# Tuning a minibinder against a Bacillales nucleotidyltransferase

The target is a nucleotidyltransferase from the bacterial order Bacillales, or possibly one domain of that protein. The site combines an exposed helix, the proline-containing loop after it, and a separate stretch, mostly loop, that is rich in acidic residues.

Target sequence: MVQTCEKLKQDLKKLEPIEFYMKYIIKSYNWYFEEVLEREEQELINITDDFKEIIMKNFKVGFHSVQMVGSAKIGFSLSPKKSFREFIRFDSNSEDYEDKYDKVSDLDLAIISPRLFEEIWAAIRTANKVKRLPAKKYNSITNAIFNGYINDSSLEYVTGGLHLVKDTINSANVELKDTFSIPNPISYRIYRSWEDLENYQLIGIENARRNIL

The starting design is a helical minibinder of 94 residues: SYIEKLLEFIDDDDPFIKRVARRISDRSAKRLLDASPGLSKKLRKELYKALEANPEKREKFIAKLMVIRANFKSPKEYAKLVKEFIEKLKKKAS

Predicted structure:
């Protein structure tokens, strides 16, 4: 299914947030695989299954414990600050890319694991006892944890206890990027539960809807 | 960070790098070298030359490059890391 910004905005106005979430986030259509990797529609189930298997094996989570979200999944950002900006690709035809482009979009992966969430949270608590986190980072990290998620970027501030999780992310990145020829960065967010992922996405959908009404 | 340590100790044998190297095929290495998006044509040529100057360690260095490519945050950061990687390889060849 080909996504357009106009179709996205129409559905954002017409559909209840939960219906939009189901249609664009949960359903198996994947904009990145079809539009950037140029995979045919009949291949998408197998590609998605292979993607999930790599995550399952590296993170030691269930096969159904991963969900791609964000502009890679939908084709466009729902962030009000980005004004429904299209996913930013690497330009494969650019001869002078490195000095001309500051930013490309990430593939955003939600990993649903109460076990991993608790392990990371405990490690962050231990690290904060040894060396207190800067106040802004402490507030950001604790607010995320309160809302049921932990960003992979939060691991930058933890020096012990999370070496295995960092190795897992590195291994998954290598395997995913090699297997699917993905040029974009991959970002991981660990959610405590599916309900926490849904709540986060619904808030984002509500905010996006308000910005076009 | 791990990437900084990887560059600092470019010639070291790292168990994770050995695992990545075992997965490397000629197709994967060629895809990495030919499809290094976000790098200029000039920088890609320098990278290739640096890798071929160390043929006996080529698989290890390509594995390290795959890890760098897997973990950058922006195109500018990737280009910077590749430039550092090339300089480290040139020092090993001399």
């Amino acid at each position: 299914m080909v996504q357009t910004c106009e179709k996205l905005k129409q559905d954002l106005k017409k559909l209840e947030p939960i219906e939009f979430y189901m249609k664009y986030i949960i359903k198996s259509y994947n904009w990145y695989f079809e539009e950037v990797l140029e995979r045919e529609e009949q291949e998408l189930i197998n590609i998605t299954d292979d993607f999930k298997e790599i995550i399952m094996k590296n993170f030691k989570v269930g096969f159904h414990s991963v969900q791609m979200v964000g502009s890679a999944k939908i084709g466009f950002s729902l962030s009000p600050k980005k004004s429904f900006r299209e996913f930013i690709r690497f330009d494969s035809n650019s001869e002078d890319y490195e000095d001309k482009y500051d930013k490309v979009s990430d593939l955003d992966l939600a990993i649903i694991s109460p076990r991993l969430f608790e392990e990371i949270w405990a490690a962050i608590r231990t690290a904060n006892k040894v060396k207190r986190l800067p106040a802004k980072k402490y507030n950001s990290i604790t607010n995320a944890i309160f809302n049921g998620y932990i960003n992979d970027s939060s691991l930058e501030y933890v020096t012990g206890g999370l070496h295995l999780v960092k190795d897992t992310i590195n291994s998954a990145n290598v395997e995913l990027k090699d297997t699917f020829s993905i040029p974009n960065p991959i970002s991981y967010r660990i959610y405590r539960s599916w309900e926490d992922l849904e709540n986060y996405q619904l808030i984002g959908i509500e905010n996006a809807r308000r910005n076009i009404l | 960070s791990y990437i900084e340590k990887l560059l600092e100790f470019i010639d070291d044998d790292d168990p994770f790098i050995k695992r990545v190297a075992r997965r490397i095929s000629d197709r994967s290495a060629k895809r990495l070298l030919d499809a290094s998006p976000g790098l200029s044509k000039k920088l890609r040529k320098e990278l290739y030359k640096a890798l071929e100057a160390n043929p006996e360690k080529r698989e290890k260095f390509i594995a390290k490059l795959m890890v760098i490519r897997a973990n950058f945050k922006s195109p500018k950061e990737y280009a910077k890391l590749v430039k550092e990687f090339i300089e480290k390889l040139k020092k090993k060849a001399s």

All structures and binding effects described here are computed, and none has been measured. Each variant is made from the best design so far, called the parent, and is compared with it.

## Binder helices 5 and 6

What happens on changing the binder's lysine 83 to tyrosine? This helix 6 lysine has no consistent contact with the target. The variant is predicted to bind much worse, and no reliable complex emerges. Direct contacts don't explain the loss, though a positive charge may be useful near the target's acidic stretch.

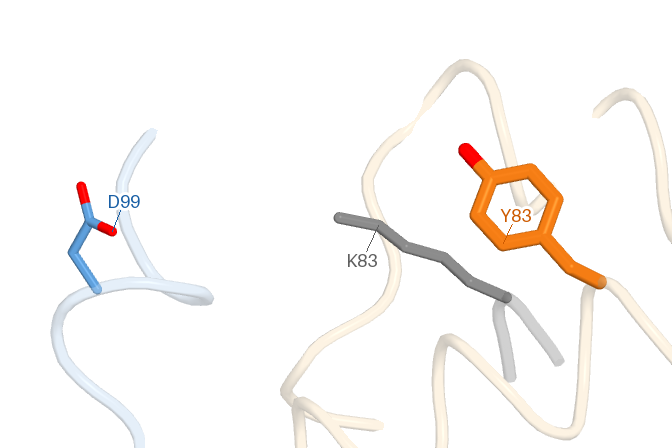
Lysine 83 to tyrosine beside target Asp99, with the old side chain in gray, the new one in orange and the target in blue. These views use one predicted model apiece and draw its polar contacts as dashes; some don't hold up in repeat predictions, and the text doesn't count them.

How about asparagine 71 to serine? From helix 5, the asparagine forms a hydrogen bond with target Asn173. Predicted binding is weaker, and the binder's placement becomes uncertain. Serine can also form hydrogen bonds, but it may be too short to reach the same partner.

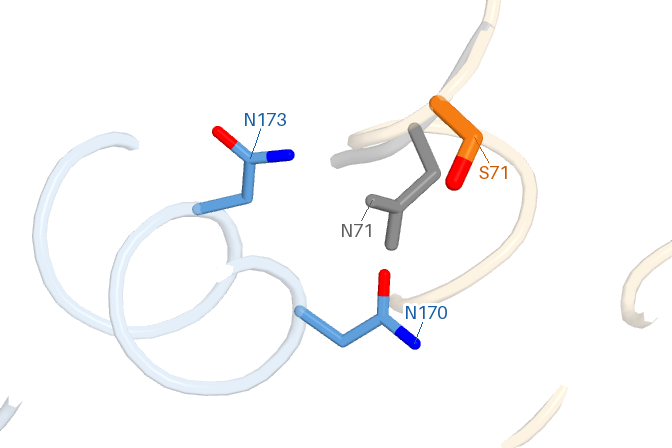
Asparagine 71 to serine, with target Asn170 and Asn173.

## Around the target's acidic stretch

What comes of pairing proline 15 to glutamate with lysine 41 to alanine? Pro15, in helix 2, has no lasting target contact, while Lys41, in helix 4, shares a backbone-to-backbone hydrogen bond with target Glu95. The pair is predicted to bind better, and this variant becomes the parent. Glu15 still has no regular partner, Ala41 only grazes Glu95, and binder Met66 loses its packing against target Asp178. These contacts don't account for the gain. Both new residues suit helices, which may help, but neither can be credited alone.

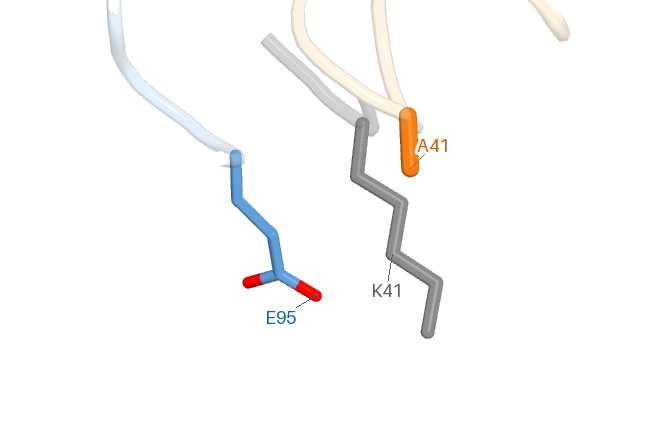
Lysine 41 to alanine, with target Glu95.

Next door, what does serine 40 to histidine do? In the parent, this loop serine just brushes target Glu95 and Glu98. The variant is predicted to bind worse. Histidine forms hydrogen bonds with the backbones of target Glu95 and Asp96 and rests against both residues and Glu98, but binder Phe72 loses contact with target Pro185. The new local contacts may come at the expense of more useful hydrophobic packing.

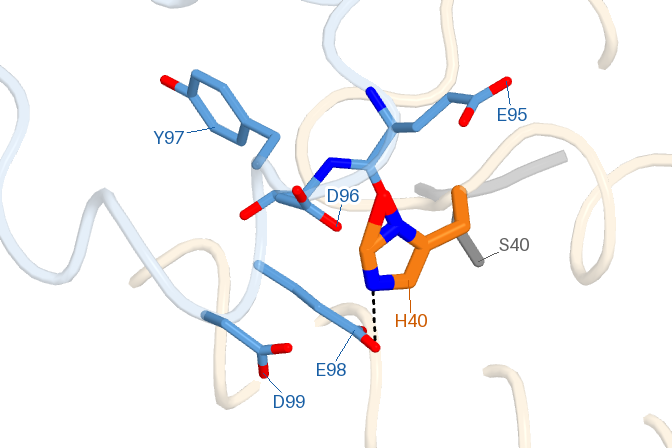
Serine 40 to histidine, with target Glu95, Asp96, Tyr97, Glu98 and Asp99.

And serine 40 to asparagine? The starting point is the same light contact with Glu95 and Glu98. Predicted binding is again weaker. Asparagine engages those glutamates no more than serine does. Binder Phe16 gains contact with target Lys166, but Met66 parts from target Val174, and Ala79 from Glu98. The larger side chain may be nudging the whole binder out of position.

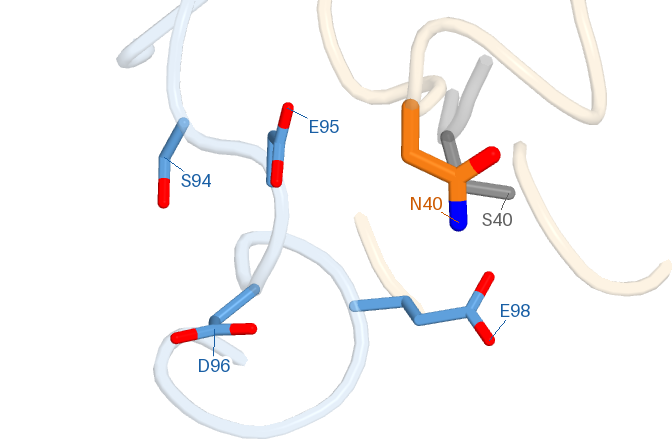
Serine 40 to asparagine, with target Ser94, Glu95, Asp96 and Glu98.

How does serine 40 to tyrosine fare? A large aromatic side chain replaces the small one that skims the two target glutamates. This variant is predicted to bind much worse and has no dependable bound arrangement. With histidine and asparagine, it suggests that this loop position accommodates extra bulk poorly.

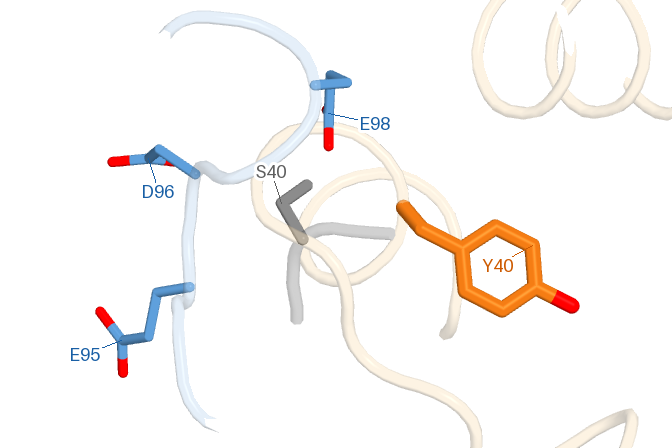
Serine 40 to tyrosine, overlaid on the parent's pose, with target Glu95, Asp96 and Glu98.

## The target helix and its neighboring loop

What is the effect of alanine 70 to tryptophan? This helix 5 alanine nestles against target Asn173 and Val174, and its backbone forms a hydrogen bond with target Lys177. Predicted binding is far weaker, with no well-defined complex. The two helices probably approach too closely here to admit tryptophan's double ring.

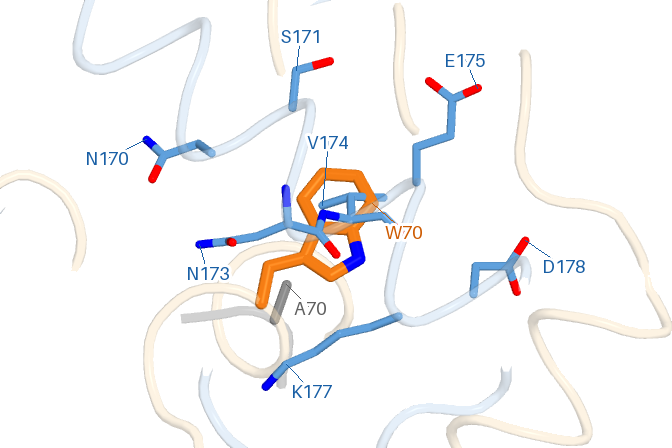
Alanine 70 to tryptophan, overlaid on the parent's pose, with target residues including Asn173, Val174 and Lys177.

What if valine 20 to proline comes with phenylalanine 72 to arginine? Val20, in helix 2, touches target Val174, and the loop residue Phe72 lies against target Phe90 and Pro185. The combination is predicted to bind much worse, leaving the binder's position unresolved. Proline could disrupt the helix, and arginine brings a charge to a hydrophobic patch, so either or both may be responsible.

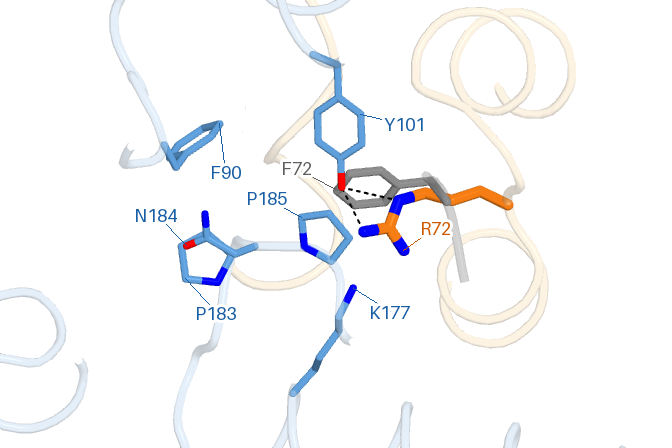
Phenylalanine 72 to arginine, with target residues including Phe90, Pro183 and Pro185.

## Binder helix 1

Does isoleucine 3 to leucine make a difference? The isoleucine sits in helix 1 without any persistent target contact. Predicted binding is stronger, so Leu3 joins Glu15 and Ala41 in the parent. Leucine has no persistent contact either, and the interface offers no explanation. Its greater preference for helices might steady the binder itself.

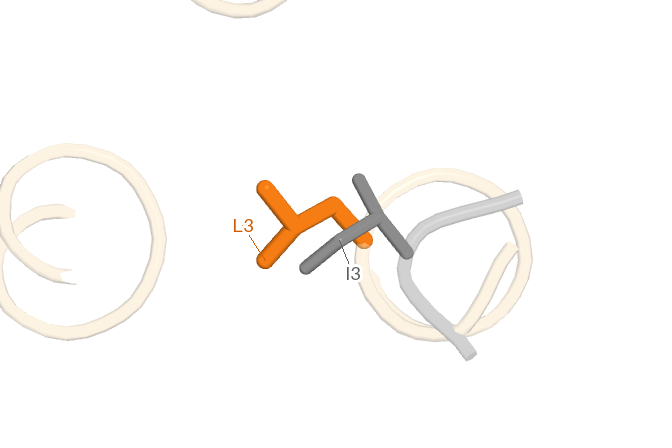
Isoleucine 3 to leucine, with no target residue near enough to show.

## Binder helix 6 and nearby loops

What follows from phenylalanine 72 to isoleucine together with lysine 83 to glutamate? Phe72 rests on target Phe90 and Pro185, and in this parent Lys83 lightly touches target Glu98. The variant is predicted to bind far worse and cannot be placed with confidence. Isoleucine lacks the flat aromatic face, and glutamate may be repelled by the acidic stretch, but the two effects cannot be separated.

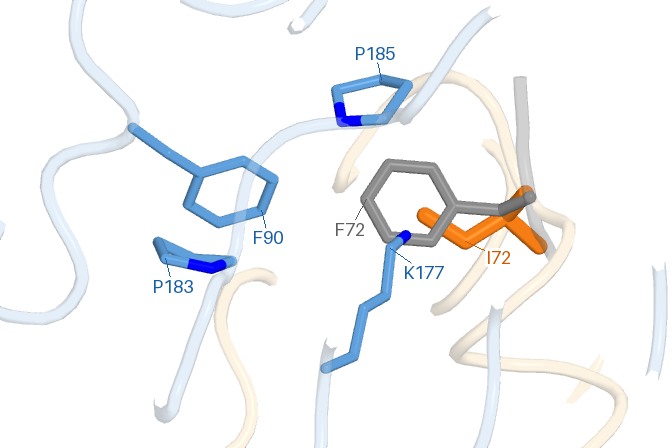
Phenylalanine 72 to isoleucine, with target Phe90, Lys177, Pro183 and Pro185.

What about lysine 83 to proline by itself? The lysine's only contact is that glancing one with Glu98. Predicted binding is much weaker, and no clear binding mode appears. Proline may distort helix 6. All the variants at this position also remove a positive charge, which could be a shared cause.

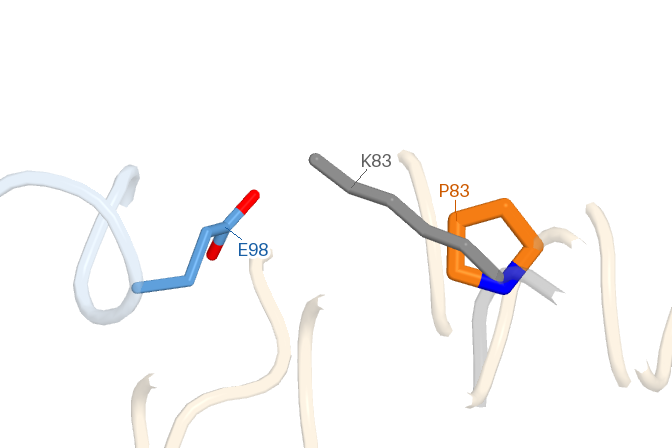
Lysine 83 to proline, overlaid on the parent's pose, with target Glu98.

How does the design respond to lysine 76 to histidine? Near the start of helix 6, this lysine makes slight contact with target Glu98 and Tyr101. The result is predicted to bind much worse, with no trustworthy model of the complex. Histidine is mostly uncharged at neutral pH, so some attraction to the acidic stretch may be lost.

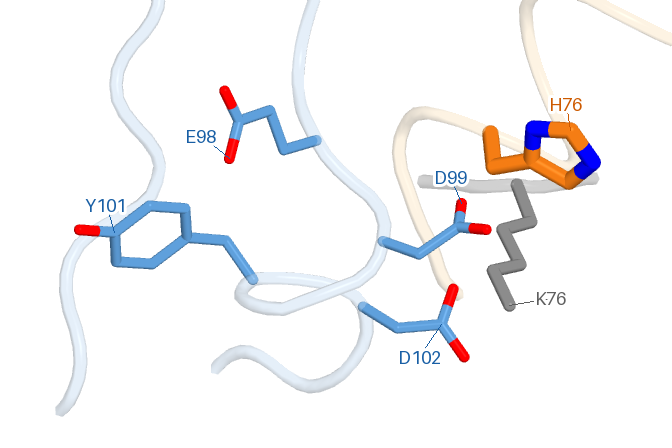
Lysine 76 to histidine, with target Glu98, Asp99, Tyr101 and Asp102.

Where do serine 40 to alanine and lysine 76 to valine lead? Ser40 grazes target Glu95 and Glu98, as Lys76 does Glu98 and Tyr101. Predicted binding is far weaker, and the bound geometry is uncertain. Losing the lysine's charge would fit both variants at position 76, though the alanine's share is unknown.

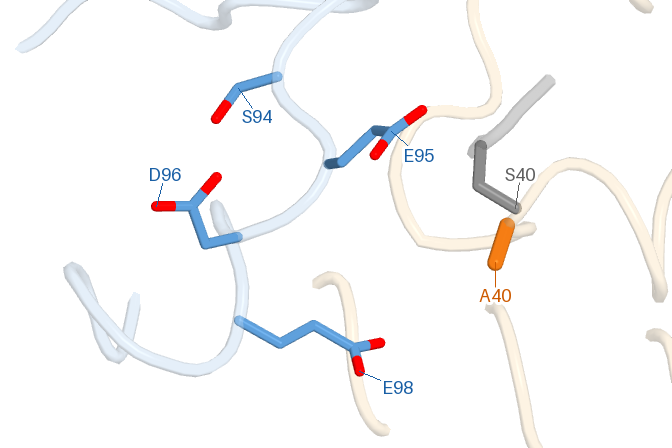
Serine 40 to alanine, with target Ser94, Glu95, Asp96 and Glu98.

## Along the face of the target helix

What does arginine 69 to tyrosine bring? In the parent, this helix 5 arginine uses its backbone to form a hydrogen bond with target Lys177. The variant is predicted to bind much better and becomes the parent. Tyrosine keeps the backbone bond and also packs against Lys177. Binder Met66 now touches that lysine too, and binder Pro37 reaches target Asp91. A likely reason is that an aromatic ring suits the lysine's long hydrocarbon stem, whereas arginine puts one positive charge beside another.

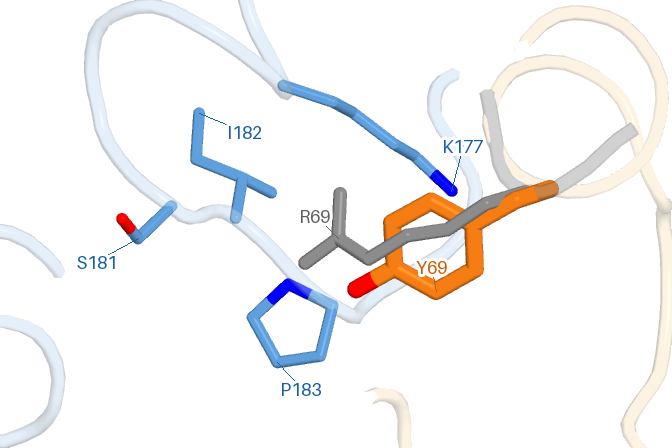
Arginine 69 to tyrosine, with target Lys177, Ser181, Ile182 and Pro183.

How does phenylalanine 16 to asparagine play out? From helix 2, the ring lies across target Lys166, Asn170 and Ser171. Predicted binding is much weaker. Asparagine holds no steady contact, binder Tyr2 and Asp14 both lose Lys166, and binder Arg23 stops packing against target Glu175. New hydrogen bonds, from binder Ala70 to target Asn173 and from binder Asn71 to Asn170, appear not to compensate. The ring probably anchors this end of the interface.

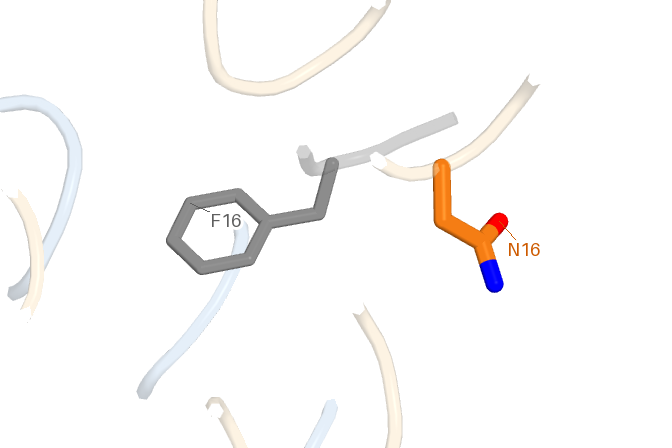
Phenylalanine 16 to asparagine, with the parent binder overlaid on the new pose and no target residue near enough to show.

## Facing the target's loops

What happens with leucine 39 to phenylalanine? This loop leucine makes only marginal contact with target Glu95. The variant is predicted to bind far worse. Phenylalanine finds no stable partner, binder Arg31 loses its salt bridge to target Asp178, and Pro37 leaves target Asp91. Binder Tyr2 moves from target Lys166 to Glu156 and Val165, while Asn71 gains a hydrogen bond to target Asn170. Such scattered changes suggest that the ring alters how the binder sits.

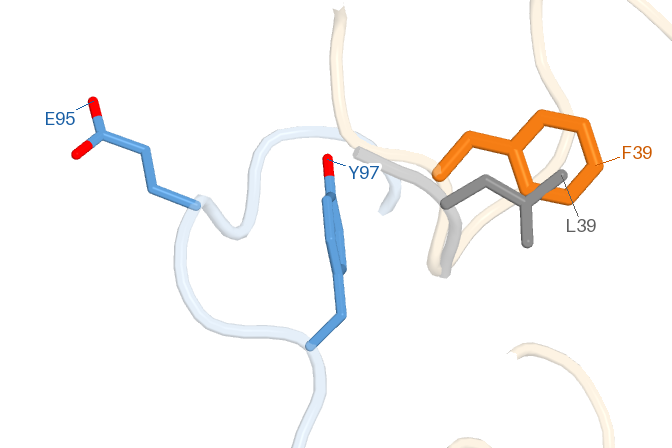
Leucine 39 to phenylalanine, with target Glu95 and Tyr97.

And proline 75 to tryptophan? At the start of helix 6, the proline fits against target Phe90 and Val104. Predicted binding is far weaker. Tryptophan keeps both contacts and adds target Pro183, and binder Lys73 gains a salt bridge to target Asp152. However, binder Arg23 and Arg31 lose their salt bridges to Asp178, and Arg23 loses its hydrogen bond to target Thr179. The bulky ring may lever the binder away from that polar network.

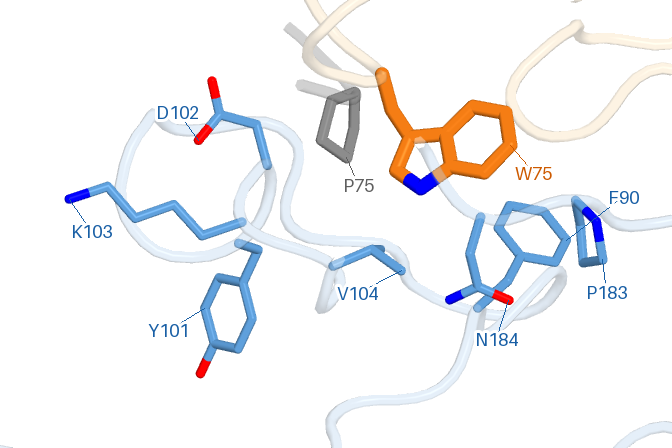
Proline 75 to tryptophan, with target residues including Phe90, Val104 and Pro183.

What do serine 74 to histidine and proline 75 to serine do together? The loop residue Ser74 skims target Asp102, while Pro75 meets target Phe90 and Val104. The pair is predicted to bind much worse, with no convincing placement on the target. Losing proline's compact, rigid ring would fit both variants at position 75, although the histidine may contribute.

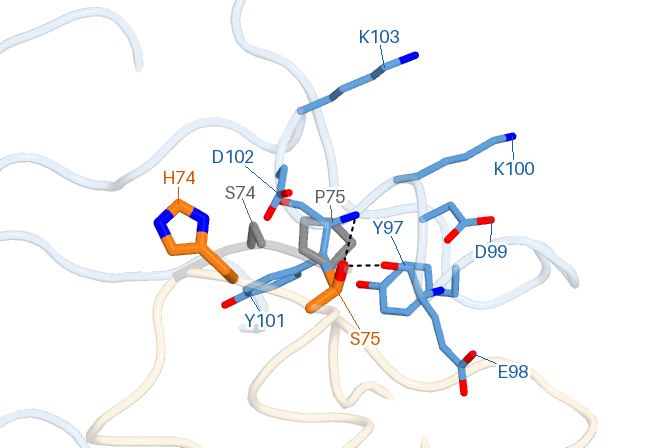
Proline 75 to serine and serine 74 to histidine, with target residues Tyr97 through Lys103.

## The whole interface

The best design overall carries isoleucine 3 to leucine, proline 15 to glutamate, lysine 41 to alanine and arginine 69 to tyrosine. It is predicted to bind much better than the starting design, and its interface is modelled with confidence.

Final sequence: SYLEKLLEFIDDDDEFIKRVARRISDRSAKRLLDASPGLSAKLRKELYKALEANPEKREKFIAKLMVIYANFKSPKEYAKLVKEFIEKLKKKAS

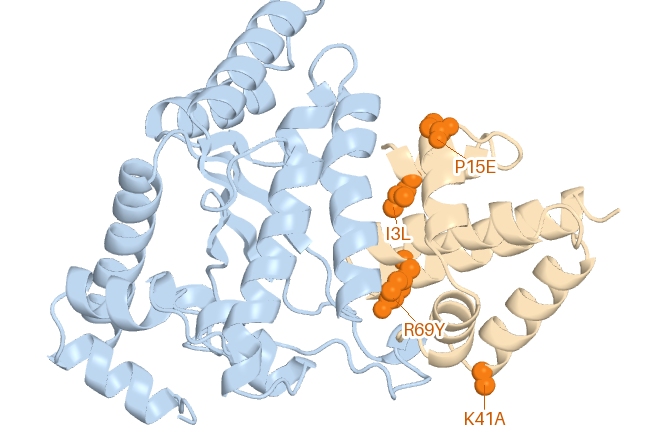
The final complex, with the target in pale blue, the binder in pale orange and side chains that differ from the start as orange spheres.

Along the target helix, the predictions favor aromatic rings at binder positions 16 and 69, lying against target Lys166 and Lys177. Between them, they favor a small residue at 70 and an asparagine at 71 that can reach target Asn173, with binder Val20 and Met66 covering target Val174. Binder Arg23 and Arg31 are not tested directly, but their salt bridges to target Asp178 look worth preserving.

Around target Phe90, the favored arrangement is an aromatic ring at binder position 72 and a compact proline at 75. Facing the acidic stretch, it is a small serine at 40, leucine at 39 and lysines at 76 and 83, even though their direct contacts are slight.

The predictions argue against added bulk at binder positions 39, 40, 70 and 75, new prolines within helices, and removing positive charge from positions 76 and 83. Extra contacts alone are a poor guide: the additions this target appears to favor are those that leave the rest of the interface in place.